Student: The target is the TrmB N-terminal domain-containing protein, a transcription regulator from Nitrosopumilus sp. b3.

Target sequence: MKILSPKREASEMREEILKKLKTFGLGDYESRVYFTLQVNGKTKAGMLWKEAGVPQSKIYYLLDALEMKGLVEQTQRNPREVRAKSFLRFANEYLTEKKILLREIDESIKENKYLLKGFRRRRVFS

Starting 64-residue minibinder: MDLKYVLGFLNPEEGFNLVIEKIEELSKEGSEEAYKEIKKLFRKAKRYFREMVIYYEKIEEAAQ

Predicted complex (target, then binder):
């Protein structure tokens, strides 16, 4: 039986989190900043760029973008301090969209609509 | 490659998307055989969705 050490398990989860963030449309720099905040908790913006490995000149733009996406919230204005918001909450719209799709398919199955030639299921956005 | 074979190697999101795509293809046929396959694929889609939720919960736990 493989039992990962706490350090090794955390490292593997870090890479998976970064991959997921990119799937949701985050750039590499945004993903690094978000992950760093998840690990550290509340952090002053001026300290964050170095630890996250992003350019100092971009940190405030990156934080603004992350706040707009609902992944980061400001906890203090002067000096600016921020923290990561829940990843599951961020994924909420994505998961809800899939849940609605499953419900529509379920209803179509229960109504035998897939047996009817020419059946057209209700359009989903896109 | 056989869809059943490939699904064993996909992560939950990849599996969910592939299964939904196949359901969409089959929904155009209107045959009893396609309908039976859609029901089987729907059960897999529900399982992949549940696995996605669990996976995201584990990501959040690991970050704490």
């Amino acid at each position: 039986m493989k039992i990962l050490s706490p350090k090794r398990e955390a490292s593997e989860m870090r890479e998976e989190i970064l991959k997921k963030l990119k799937t949701f449309g985050l750039g590499d720099y945004e993903s690094r900043v978000y992950f760093t905040l998840q690990v550290n908790g509340k952090t002053k913006a001026g300290m964050l760029w170095k630890e996250a490995g992003v350019p100092q000149s971009k940190i405030y733009y990156l934080l603004d973008a992350l706040e707009m996406k609902g992944l980061v919230e400001q906890t203090q204005r002067n000096p600016r301090e921020v923290r990561a918001k829940s990843f599951l909450r961020f994924a909420n719209e994505y998961l809800t969209e899939k849940k609605i799709l499953l419900r529509e398919i379920d209803e179509s199955i229960k109504e035998n609509k897939y047996l009817l030639k020419g059946f057209r299921r209700r359009r989903v956005f896109s | 490659m056989d869809l059943k074979y490939v699904l064993g190697f996909l992560n939950p999101e990849e599996g969910f998307n592939l299964v939904i795509e196949k359901i969409e293809e089959l929904s155009k046929e209107g045959s009893e055989e396609a309908y039976k396959e859609i029901k089987k694929l729907f059960r897999k889609a529900k399982r992949y969705f549940r696995e996605m939720v669990i996976y995201y919960e584990k990501i959040e736990e690991a970050a704490q």

How does the binder sit?

Tutor: It lays two helices against the target. Binder F16, F42 and F49 gather around target L102, while binder Y35 and I38 meet target I109. Binder Y56 rests on target F87, A91 and L95, and binder E13 forms a salt bridge with target K20. All structures and binding effects here are computed and would need experiments to confirm them.

Student: Take the binder substitutions F49Y and E60K. F49 lies against target L95, K98, K99 and L102, and E60 against target L88.

Tutor: The pair is predicted to improve binding, so this design becomes the incumbent, the best so far and the base for further changes. Both residues keep their partners, but the pose shifts and binder K46 and M52 reach target L102 and K98. Neither substitution can be credited alone.

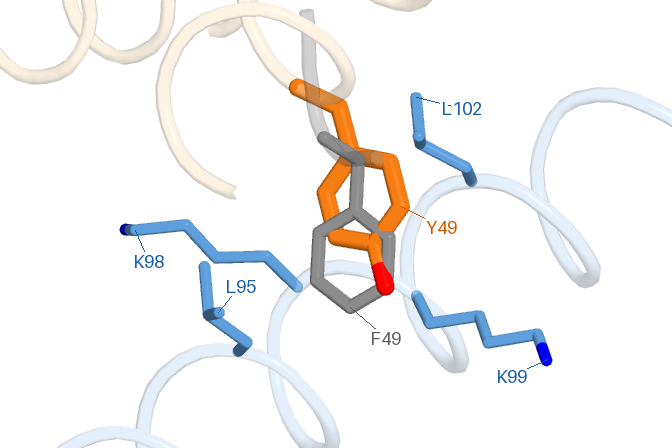
F49Y beside target L95, K98, K99 and L102, with the old side chain gray, the new one orange and target residues blue. Throughout, dashed lines are the polar contacts of just the one model drawn; the text counts only contacts that most of the models share.

Student: What about N17E, Y35F and K58L? N17 hydrogen-bonds to target K98, Y35 to the backbone of target I109, and K58 touches target K20.

Tutor: Predicted binding is about the same, and the incumbent stays. E17 bonds to target Y94 instead, and L58 has no steady contact. F35 lacks the hydroxyl for a hydrogen bond but packs against target I109, Y114 and L115, which may compensate.

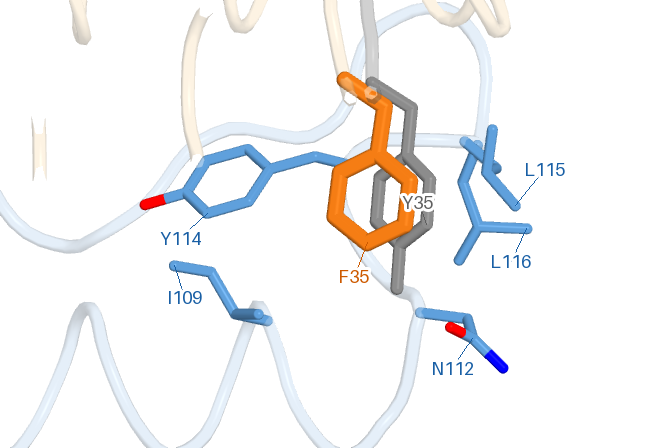
Y35F with target I109, N112, Y114, L115 and L116.

Student: And S27N with K39Y? S27 has no regular partner now, while K39 leans on target I109.

Tutor: They are predicted to leave binding essentially unchanged, so neither is kept. N27 finds no partner either, and Y39 only grazes target I109. A larger side chain need not make more contact.

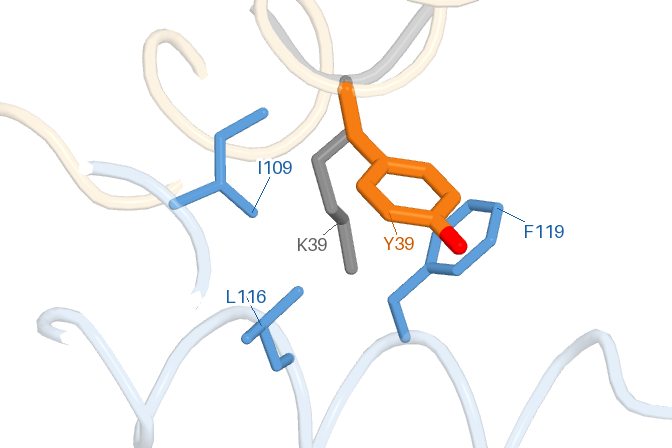
K39Y near target I109, L116 and F119, with the old binder overlaid on the new pose.

Student: Suppose we combine F16Y, K39G and I59K. F16 contacts target K98, L101 and L102, K39 target I109, and I59 target K20 and F87.

Tutor: That is predicted to destabilize the complex severely, and the design is dropped. No reliable pose emerges, so we can only speculate: a hydroxyl enters a leucine-rich patch, glycine may loosen a helix, and a positive charge lands near target K20.

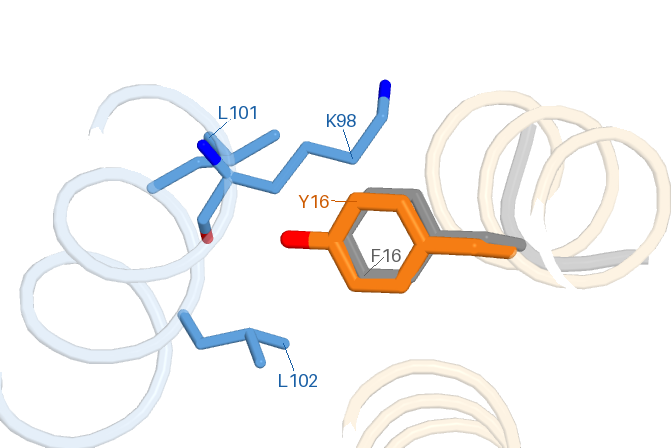
F16Y overlaid on the earlier pose, with target K98, L101 and L102.

Student: How do K46F, V53A and K60M fare? K46 touches target L102, V53 brushes target L95, and K60 meets target L88.

Tutor: Little change in binding is predicted, and the incumbent holds. In a shifted pose, F46 hardly reaches target L102, A53 sits against target L95, and M60 keeps target L88. Position 60 does not appear to require a charge.

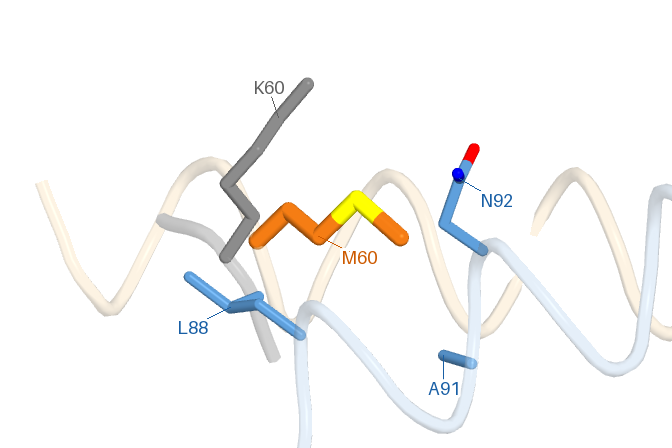
K60M with target L88, A91 and N92.

Student: Consider F16N, E32F and Y35F. F16 sits on target K98, L101 and L102, E32 has no steady partner, and Y35 bonds to target I109.

Tutor: This set is predicted to impair binding greatly, leaving no dependable pose, and is discarded. Y35F was tolerated earlier, so suspicion falls on the other two. Small, polar asparagine would poorly replace a ring against leucines, though E32F could also contribute.

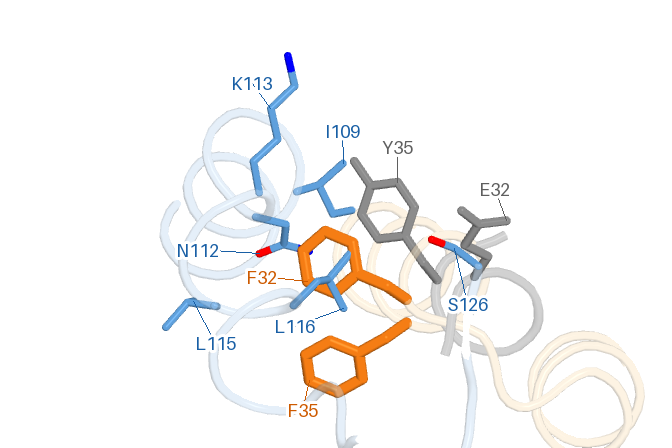
Y35F and E32F overlaid on the earlier pose, with target I109, N112, K113, L115, L116 and S126.

Student: What of Y49W, Y55S and I59Y? Y49 covers target L95, K98, K99 and L102, Y55 target T23 and F24, and I59 target K20 and F87.

Tutor: The complex is predicted to be about as stable, so nothing carries forward. W49 hydrogen-bonds to the backbone of target L95, and Y59 spreads toward target I17 and L21 and bonds to target Q38. S55 loses target F24, so gains and losses may cancel.

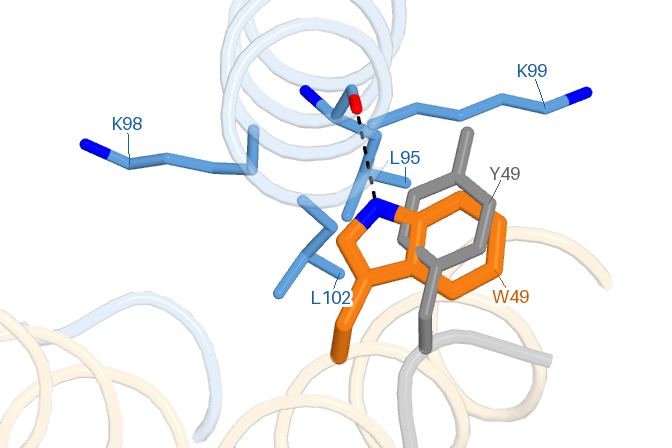
Y49W with target L95, K98, K99 and L102.

Student: And I20T with E29D? I20 rests on target L101, and E29 has no lasting contact.

Tutor: No real effect on binding is predicted, and the incumbent remains. T20 still touches target L101, and D29 stays uninvolved. Position 20 seems to accept a smaller, more polar residue.

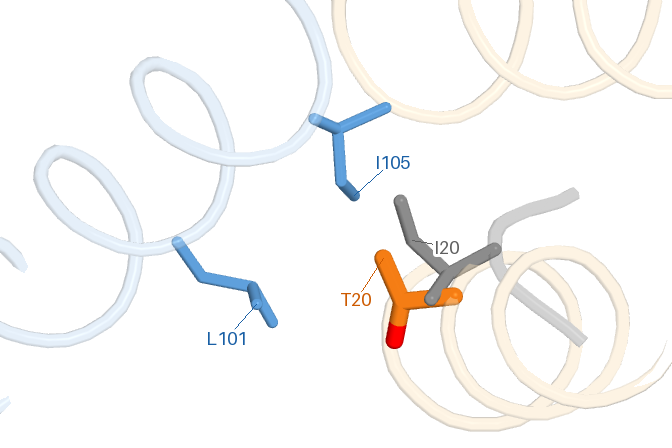
I20T with target L101 and I105.

Student: Now take I38F, Y56M and I59Y. I38 touches target I109, Y56 target L88, A91, N92 and L95, and I59 target K20 and F87.

Tutor: Together they are predicted to impair binding and are set aside. F38 adds target I105, Y59 again bonds to target Q38, and M56 trades target L88 and N92 for F24. Since I59Y was tolerated before, the cost may lie at 38 or 56, but the contacts don't settle it.

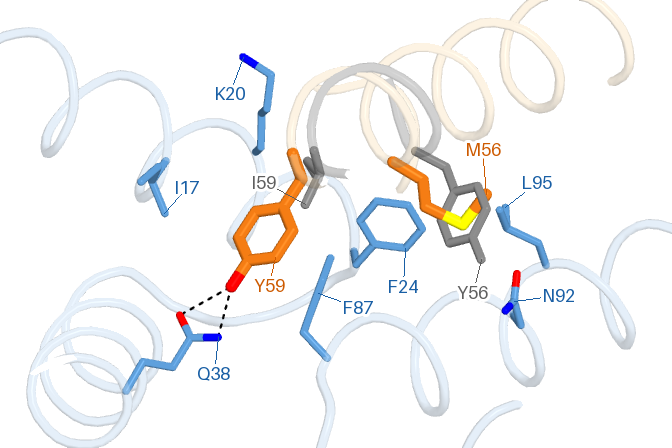
Y56M and I59Y with target I17, K20, F24, Q38, F87, N92 and L95.

Student: What happens with K39P and Y49V? K39 lies on target I109, and Y49 on target L95, K98, K99 and L102.

Tutor: Predicted binding holds roughly level, so the incumbent stays. P39 scarcely reaches target I109, and V49 keeps only target K98 and L102. Proline usually strains a helix and valine covers less surface, so this tolerance goes unexplained.

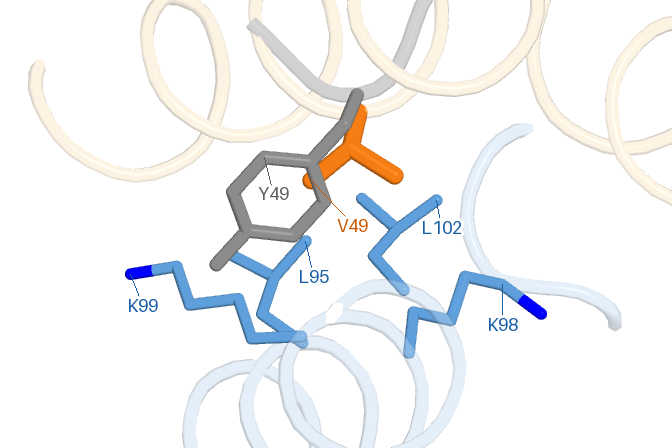
Y49V with target L95, K98, K99 and L102.

Student: How about F42L, Y49N and V53F? F42 spans target L102, I105, D106 and I109, Y49 has those same partners as before, and V53 skims target L95.

Tutor: The design is predicted to destabilize the complex and is not kept. L42 loses target I109, and N49 retains only target L102. Thinner hydrophobic cover probably outweighs the packing of F53 on target L95 and a new salt bridge from binder K46 to target D106.

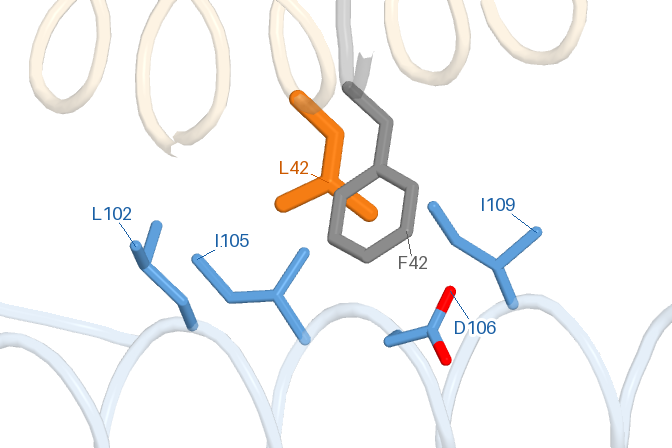
F42L with target L102, I105, D106 and I109.

Student: And I20L with K60L? I20 contacts target L101, and K60 target L88.

Tutor: These are predicted to impair binding sharply, with no trustworthy pose, so the incumbent stands. Threonine at 20 and methionine at 60 were both tolerated, and the contacts offer no explanation for the leucines.

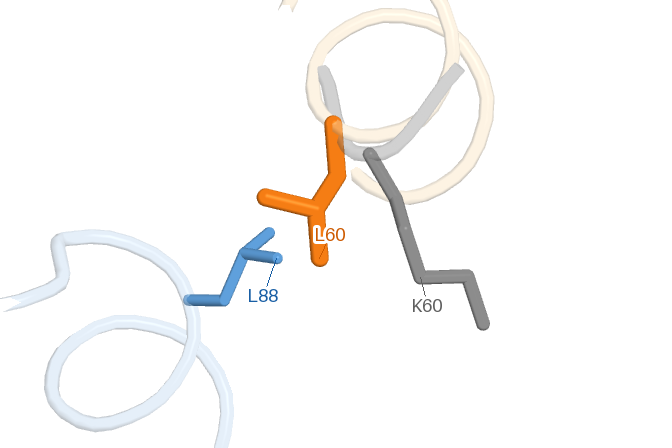
K60L overlaid on the earlier pose, with target L88.

Student: What about I20A and Y35F? I20 meets target L101, and Y35 packs and hydrogen-bonds at target I109.

Tutor: Binding is predicted to stay much the same, and neither is adopted. A20 nearly loses target L101, while binder I23 reaches target I105. F35 again packs against target I109, Y114 and L115, suggesting that its hydroxyl is dispensable.

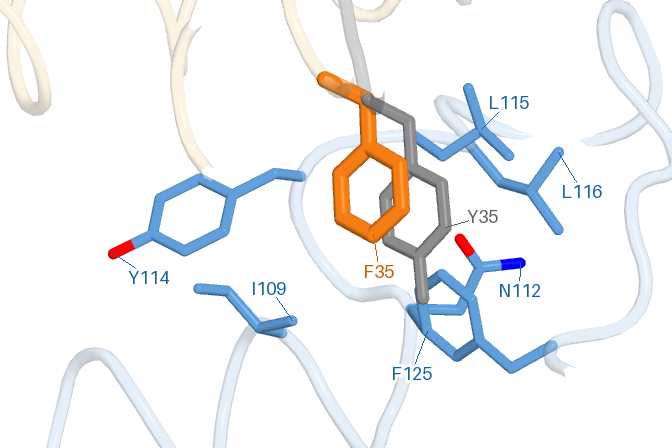
Y35F with target I109, N112, Y114, L115, L116 and F125.

Student: Take I20Y, Y56L and K60Q. I20 touches target L101, Y56 target L88, A91, N92 and L95, and K60 target L88.

Tutor: The predicted stability hardly moves, and the incumbent remains. Y20 adds target I105, Q60 keeps target L88, and L56 exchanges target L88 for F24. Hydrophobic bulk at 56 may suffice without a ring.

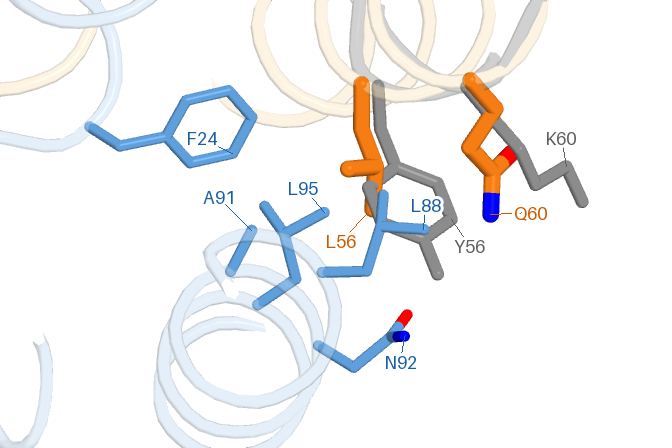
Y56L and K60Q with target F24, L88, A91, N92 and L95.

Student: What do K4E, E13M and Y35F do? K4 has no steady partner, E13 touches target T23 and hydrogen-bonds to target Y94, and Y35 bonds to target I109.

Tutor: They are predicted to improve binding greatly, giving a new incumbent. The pose shifts, and binder M13 nestles among target F24, F90 and Y94. Binder E4 meets the target's own M13, F35 touches target I109 and N112, and binder M1 and L3 join the interface. Flexible, nonpolar methionine plausibly suits that aromatic cluster better than a carboxylate, though it is not tested alone.

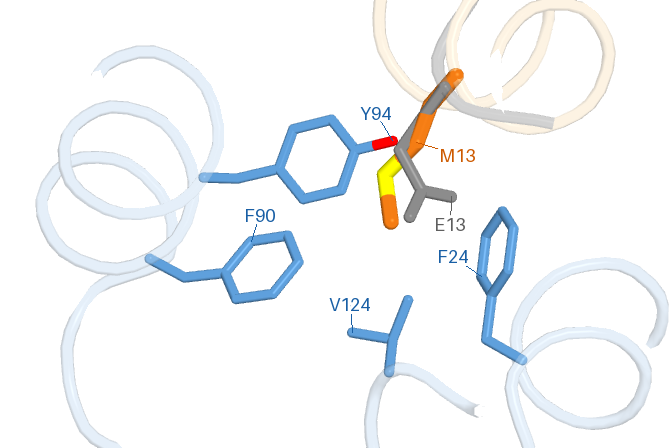
E13M with target F24, F90, Y94 and V124, with the old binder overlaid on the new pose.

Student: Suppose we make M13E and Y49F. Binder M13 sits in that cluster, and Y49 packs on target L95, K98, K99 and L102 and now bonds to the L95 backbone.

Tutor: The pair is predicted to destabilize the complex greatly and is rejected. E13 returns to target T23 and Y94, the pose shifts, and binder M1 and L3 lose their new contacts. F49 keeps its packing but not the hydrogen bond. This points toward methionine at 13, although position 49 may share the effect.

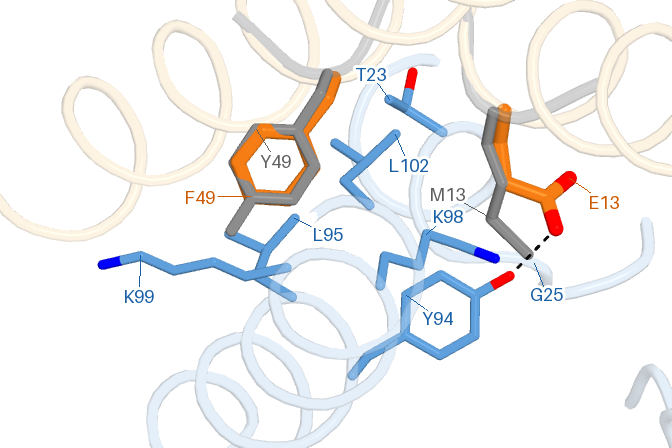
Y49F and M13E with target T23, G25, Y94, L95, K98, K99 and L102, with the old binder overlaid on the new pose.

Student: And I20M with K28L? I20 lies on target L101, and K28 has no regular contact.

Tutor: No appreciable change in binding is predicted, so the incumbent stays. M20 extends to target I105 and F119, while L28 finds no partner. Extra contact here again brings no evident benefit.

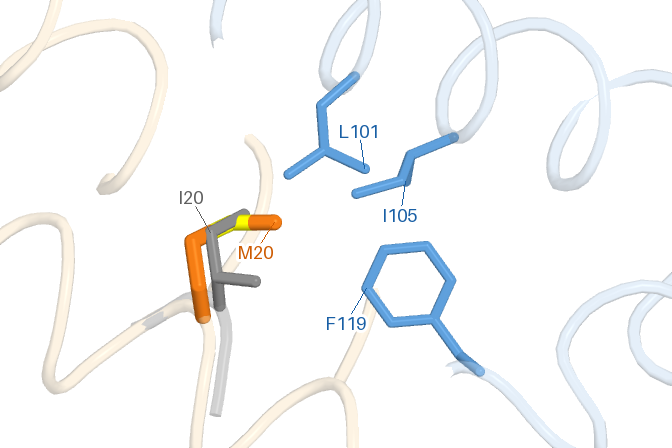
I20M with target L101, I105 and F119.

Student: Which design is best overall?

Tutor: The one carrying K4E, E13M, Y35F, F49Y and E60K, which is predicted to improve binding greatly over the start.

Final sequence: MDLEYVLGFLNPMEGFNLVIEKIEELSKEGSEEAFKEIKKLFRKAKRYYREMVIYYEKIKEAAQ

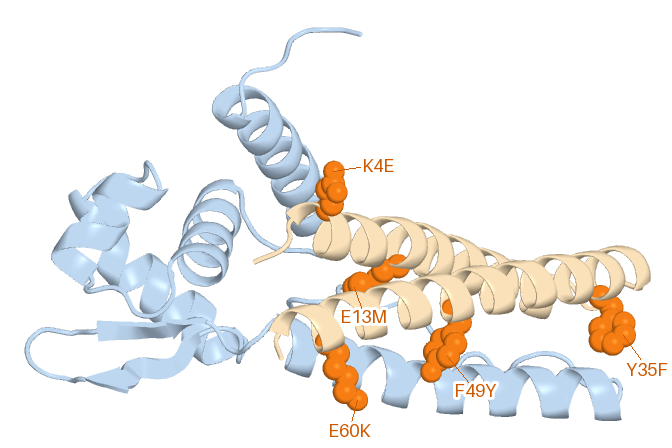
The final complex, with the target pale blue, the binder pale orange and side chains that differ from the start as orange spheres.

Student: What does this target want from a binder?

Tutor: The predictions favor broad hydrophobic cover. That means methionine at binder position 13 against target F24, F90 and Y94, with binder L3, F9 and L10 packing around target I17 and F87. They favor keeping binder F16 and F42 around target L102, a ring at 35 by target I109, and binder Y49 and Y56 around target L95, although valine at 49 and leucine at 56 are tolerated. Binder positions 20, 39 and 60 accept varied side chains.

The predictions argue against glutamate at 13, polar replacements at 16, shrinking 42 and 49 together, and pairing leucines at 20 and 60. Each of those warnings comes from combined substitutions, so individual blame remains uncertain.